# Mutating a nanobody against a Zn-ribbon OB-fold protein

The target is a Zn-ribbon domain-containing OB-fold protein from Alphaproteobacteria.

Target sequence: MAEDKNTLDPDADPYWEGAAKGVLRYRRCTNCSIAIFYPRSICPNCGATDPKWAVSEGAGVVYACTTVHRAPPAFAERAPYTVLLVDLDEGFRMMGGLLSEPCETTVVVGDRVTVTFTDGPDGRPAPYFKPV

Starting nanobody, numbered sequentially along the chain: EVQLVESGGGLVQPGGSLRLSCAASGGTSYIAEMGWFRQAPGKEREFVAAILWRLGKPAYADSVKGRFTISADNSKNTAYLQMNSLKPEDTAVYYCAKSSYNYWADWGQGTLVTVSS

Folding the sequences together gives this model.
């Protein structure tokens, strides 16, 4: 009854509130300390509910990268672009884009990156990573 | 795969101190956290302390806050648990663990700590 009501309102969601301010928020299990990333709200390790919100420093290591060549129509002019899976230093994994400019070198698995938020194709803040 | 080896357990009187060590070897994988859990006879394993490997930030179970200190030496791939002001309730097998993305993936064999009055 209590905490599930908060996850039904995207505008009140602490993750999106943080993203709008350029802050990467995540959750941490109060029972076993495992990092938990949005939208998951139940600890995958121990099953505890009501994890606490925390702020990530936004740095991590590229776990996987792939190039998207055939984007949906809304993204068609942005292709090709790179999507990353990044392991954040706080112990959670997230997806984001590669923040790049003309002539910018690509990243590879194992590179260190930092997150920034910029407008995604739907106008909401989206996470993009850049090399450190 | 990371191998974890605990050491430093033993018998100590109430109010005493012990320092546990956990050496990590053999892994090339990313380490998010190193941590300590304990299990008393007939009870479920419980969280004691953890430290973010790169950031050095600790976290503690309420029952040990102010008495236990977790630390890490990344150059030696070793985590430490300094246990002060020990109580009989701290008697347990202490396990070192390494977290891997949403769960505690690797575990040591355990070291016994006995606090006896």
């Amino acid at each position: 009854m209590a905490e599930d009501k908060n996850t039904l309102d995207p505008d009140a969601d602490p993750y999106w509130e943080g993203a709008a301010k350029g802050v990467l928020r995540y959750r941490r299990c109060t029972n076993c300390s495992i990092a938990i990333f949005y939208p998951r709200s139940i600890c995958p390790n121990c099953g505890a509910t009501d994890p606490k919100w925390a702020v990530s420093e936004g740095a991590g290591v590229v776990y996987a990268c792939t190039t998207v060549h055939r984007a949906p129509p809304a993204f068609a002019e942005r292709a090709p672009y790179t999507v990353l899976l990044v392991d954040l230093d706080e112990g959670f994994r997230m997806m984001g884009g590669l923040l790049s400019e003309p002539c910018e070198t690509t990243v590879v698995v194992g590179d260190r990156v930092t997150v920034t938020f910029t407008d995604g194709p739907d106008g909401r803040p989206a996470p993009y990573f850049k090399p450190v | 795969e990371v191998q974890l080896v605990e050491s430093g357990g033993g018998l100590v009187q109430p109010g005493g101190s012990l320092r546990l060590s956990c050496a990590a070897s053999g892994g090339t994988s990313y380490i998010a956290e190193m941590g300590w859990f304990r299990q008393a006879p007939g009870k479920e394993r419980e969280f004691v302390a953890a430290i973010l490997w790169r950031l050095g930030k600790p976290a503690y179970a309420d029952s040990v806050k102010g008495r236990f200190t977790i630390s890490a030496d990344n150059s030696k791939n070793t985590a430490y648990l300094q246990m002060n002001s020990l109580k009989p309730e701290d008697t347990a097998v202490y396990y070192c663990a390494k977290s891997s993305y949403n769960y505690w993936a690797d575990w040591g064999q355990g070291t016994l700590v006995t606090v006896s009055s």

Every structure and outcome here is a computed prediction, with no binding measurement behind it.

1. E33Q+W104Y has a positive predicted effect and becomes the template. In CDR1, Q33 trades a salt bridge with target R28 for hydrogen bonds to R28 and the target's S33 backbone. In CDR3, Y104 does what tryptophan did, resting against target C32 and I34 and hydrogen bonding with C32 and N45. Elsewhere, binder F47 reaches target N31, while binder N102 loses its bond to target A35. Either mutation could account for the gain.

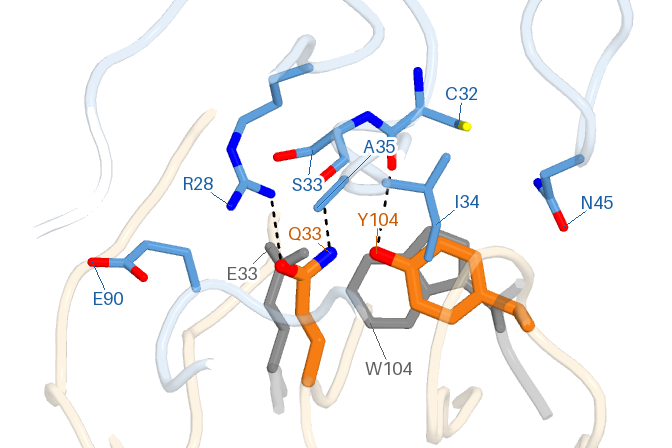
W104Y and E33Q near target R28, C32, S33, I34 and N45, with old side chains gray, new ones orange and target residues blue. The close-ups each come from a single predicted structure, whose polar contacts are dashed; the description keeps to bonds found in a majority of the models.

2. Y103F+Y104H makes the modelled interaction much weaker, and no reliable binding arrangement emerges. In the template, these CDR3 tyrosines cover target N45, C32 and I34. Phenylalanine drops a hydroxyl, while histidine offers a smaller, more polar ring that may cover I34 poorly.

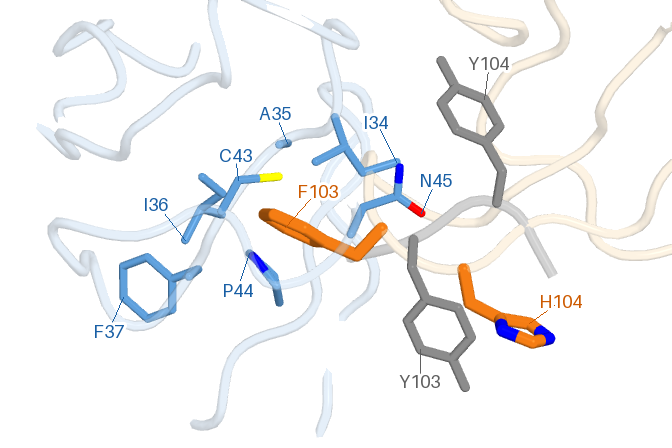
Y103F and Y104H overlaid on the template's pose, near target I34, P44 and N45.

3. With Q33A+N102Y, the predicted effect is strongly negative and the nanobody's placement is uncertain. Alanine cannot make Q33's side-chain hydrogen bonds. CDR3's N102 only brushes several target residues, including I34, A35 and P44, so a tyrosine there might be crowded.

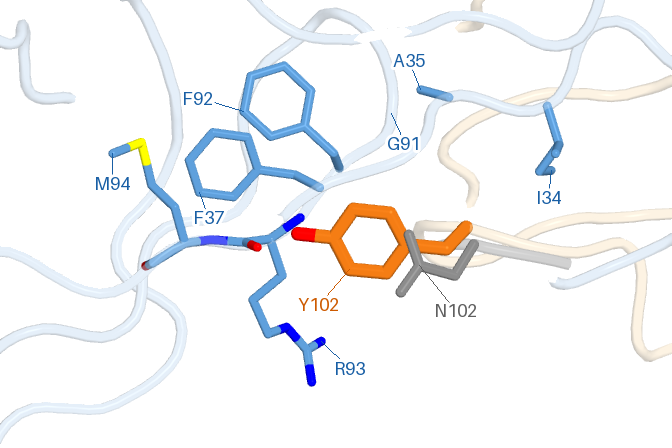
N102Y overlaid on the template's pose, near target I34, A35, F37 and G91.

4. W53L+Y103G strengthens the modelled interaction, and both mutations carry forward. Neither residue at CDR2 position 53 holds a lasting contact, and G103 merely grazes target N45, where tyrosine had rested. The gains lie elsewhere: binder Y30 meets target V61 and hydrogen bonds to D89, and binder L52 reaches target R28, although Q33 loses its bond to R28. Shedding bulk may let the loops settle differently.

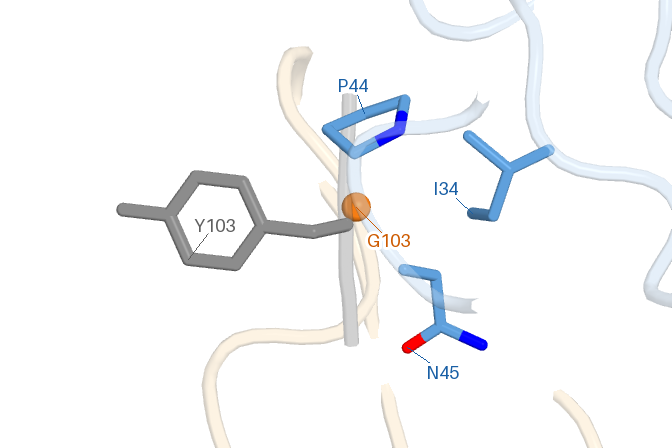
Y103G beside target I34, P44 and N45.

5. For S100D+Y101R, the modelled interaction gets far weaker, with no dependable placement. In CDR3, S100 sits near target D87 and Y101 lies against target F92 and R93. The mutations would put an acid near an acid and a base near a base, so repulsion is a plausible cause.

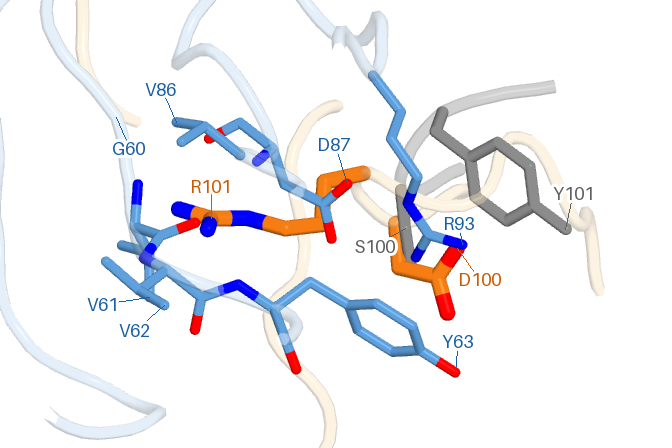
Y101R and S100D overlaid on the template's pose, near target V61, D87 and R93.

6. Q33T+K57R has a strongly negative predicted effect. In CDR2, arginine preserves lysine's salt bridge with target E57. T33, however, loses the hydrogen bond to the target's S33 backbone and finds no stable replacement. Threonine may be too short to reach, though the pairing leaves its share of the loss uncertain.

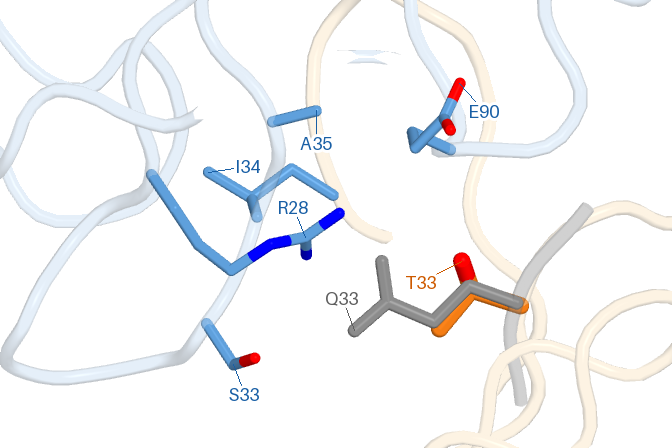
Q33T near target R28, S33, I34 and E90.

7. Y30L+S100N leaves the modelled interaction much weaker. CDR1's Y30 lay against target V61, D87 and D89, with a hydrogen bond to D89. Leucine has no polar side-chain group and touches target Y63 instead. N100 makes no lasting contact, and a new bond from binder Q33 to target S33 does not compensate.

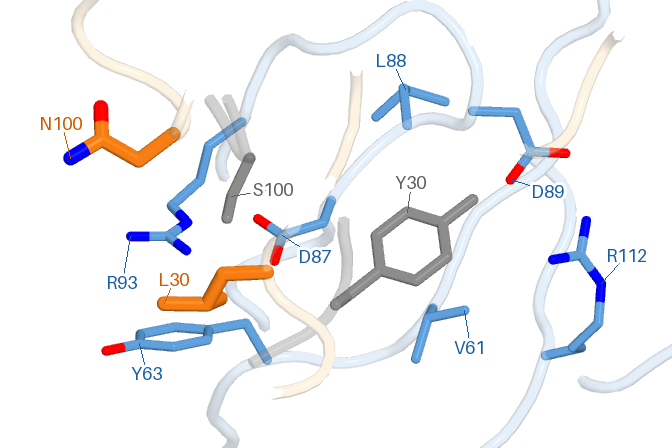
Y30L and S100N near target V61, Y63, D87 and D89.

8. The predicted effect of Y101H+Y104G is sharply negative, and the complex cannot be placed with confidence. Histidine shrinks the ring that met target F92 and R93. Glycine removes the whole side chain that covered target C32, I34 and N45, which looks like the larger sacrifice, though neither change is tested alone.

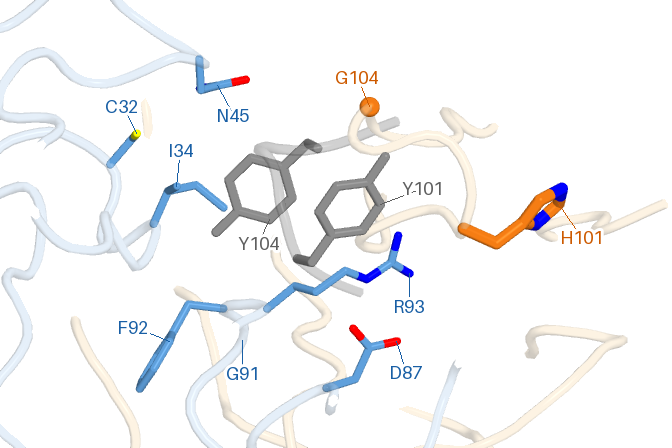
Y101H and Y104G overlaid on the template's pose, near target C32, I34, N45, F92 and R93.

9. Y30W weakens the modelled interaction. Tryptophan lies against target D87, L88 and G91, but gives up V61 and the hydrogen bond to D89, while binder Q33 regains its bond to target R28. This single mutation suggests that an aromatic ring is not enough here: tyrosine's shape and hydroxyl probably matter.

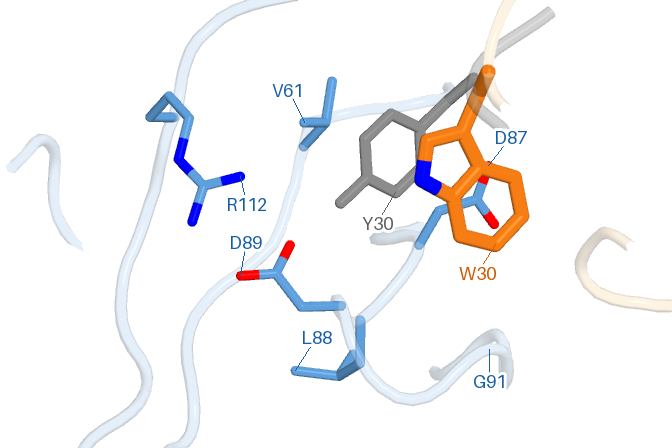
Y30W near target V61, D87, L88, D89 and G91.

10. With L55F+Y104R, the modelled interaction gets much weaker and has no convincing geometry. CDR2's L55 sat against target D89 and E90, where a rigid ring may fit less well. R104 replaces the aromatic face over target C32 and I34 with a flexible, charged side chain, probably a poor match for that greasy patch.

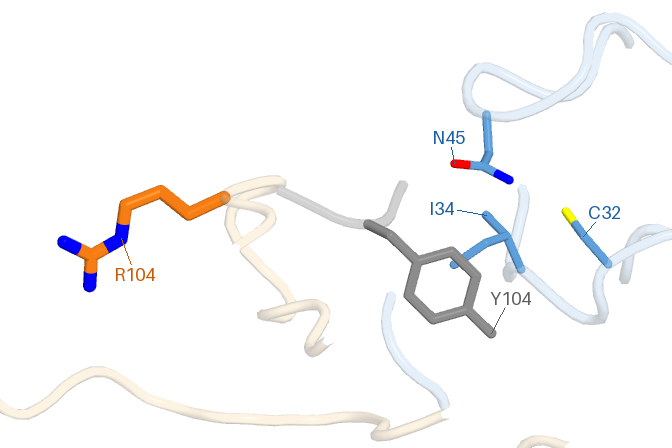
Y104R overlaid on the template's pose, beside target C32, I34 and N45.

11. Y101N has a positive predicted effect and gives the new template. The ring's contacts with target F92 and R93 disappear, and N101 hydrogen bonds through its backbone to target R40. Binder R54 also stops resting against target D89 but keeps their salt bridge. Because the new bond uses the backbone, asparagine may help by letting CDR3 shift.

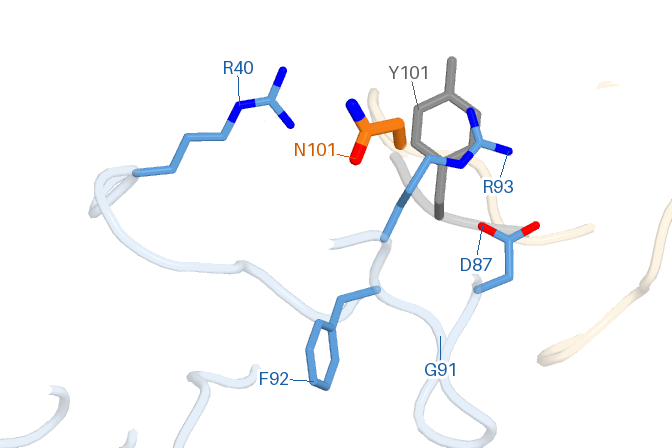
Y101N near target R40, F92 and R93.

12. Y30I+R54Y is strongly negative in its predicted effect, leaving the nanobody's position unresolved. Both original residues engage target D89, Y30 by a hydrogen bond and CDR2's R54 by a salt bridge. Isoleucine cannot supply the first, nor tyrosine the second. Removing R54's charge from beside target R112 is apparently insufficient compensation.

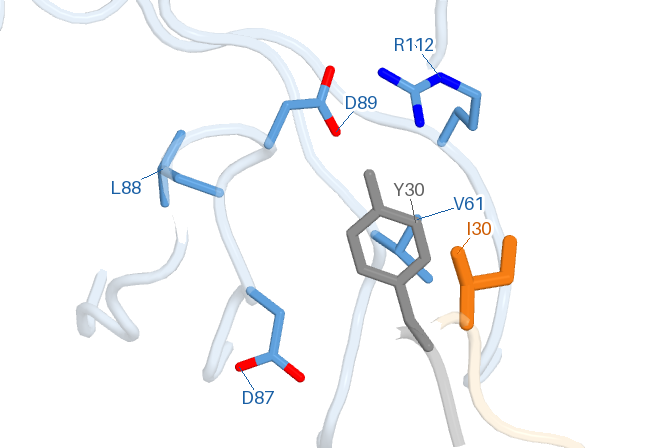
Y30I overlaid on the template's pose, near target V61, D89 and R112.

13. Y30Q+K57N makes the modelled interaction weaker. Glutamine can form hydrogen bonds, yet Q30 keeps no stable contact where tyrosine held target V61 and D89. Binder position 57 exchanges a faint contact with target E57 for one with R28, and N101 picks up target R93. Losing the tyrosine seems the likelier cause.

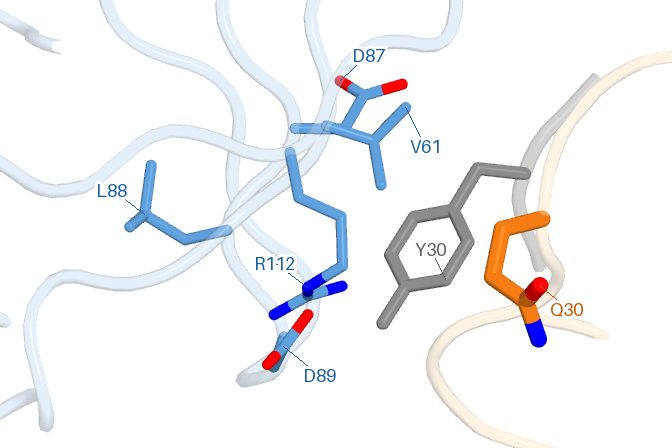
Y30Q near target V61, D87 and D89.

14. For R54Y+G103W, the predicted effect is heavily negative, without a trustworthy model of the complex. Binder position 54 again loses its salt bridge to target D89. Tryptophan also adds bulk where glycine skimmed target I34, P44 and N45. Tyrosine once fitted at 103, so crowding is only a possibility.

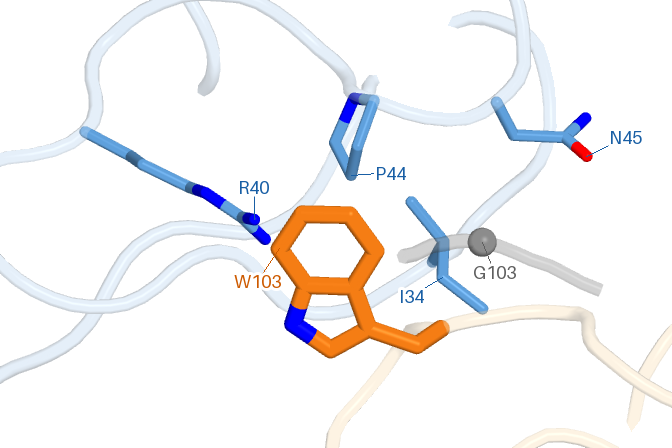
G103W overlaid on the template's pose, near target I34, R40, P44 and N45.

15. A32N+Y104I greatly weakens the modelled interaction, and no clear binding mode remains. CDR1's small A32 sits against target D89, where asparagine may lack room. Isoleucine keeps position 104 hydrophobic but lacks the flat ring that covered target C32, I34 and N45.

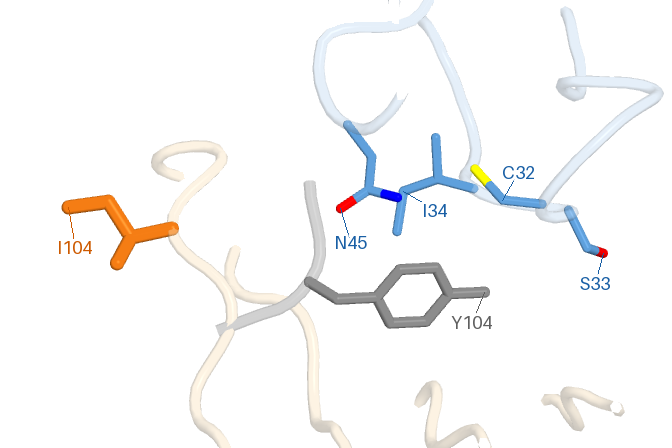
Y104I overlaid on the template's pose, beside target C32, S33, I34 and N45.

The best design is variant 11, carrying E33Q+W53L+Y101N+Y103G+W104Y. Its modelled interaction is much stronger than the starting nanobody's, and its interface is predicted with confidence.

Final sequence: EVQLVESGGGLVQPGGSLRLSCAASGGTSYIAQMGWFRQAPGKEREFVAAILLRLGKPAYADSVKGRFTISADNSKNTAYLQMNSLKPEDTAVYYCAKSSNNGYADWGQGTLVTVSS

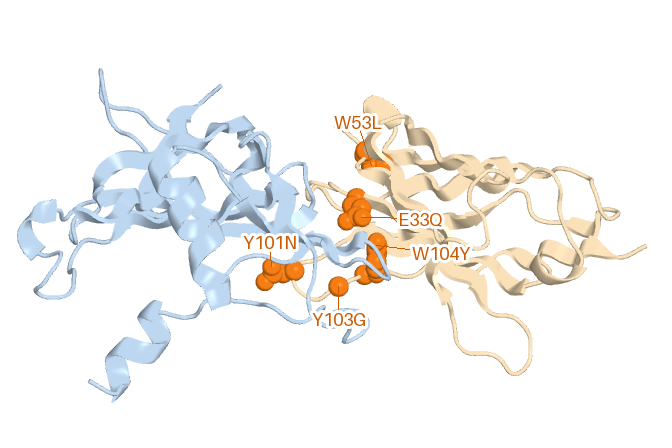
The whole final complex, with the target pale blue, the binder pale orange and side chains that differ from the start as orange spheres.

The predictions favor a binder that holds two patches of this target. Around target V61, D89 and E90, they favor tyrosine at binder position 30 for its ring and hydrogen bond, with R54 supplying a positive charge for D89. Small A32 and the leucines at 52 and 55 provide close nonpolar contact.

Around target C32, S33, I34 and N45, they favor a large aromatic at binder position 104, tyrosine or tryptophan, supported by framework F47 and by Q33's hydrogen bond to the target backbone. In the rest of CDR3, the preferred design uses asparagines at 101 and 102, which hydrogen bond to target R40, followed by glycine at 103.

The predictions argue against replacing binder Y30, removing the large ring at 104 or the charge at 54, shortening Q33, and placing like charges near target D87 and R93. Only Y30W and Y101N are tested alone, so the other preferences are inferred from paired mutations and modelled contacts.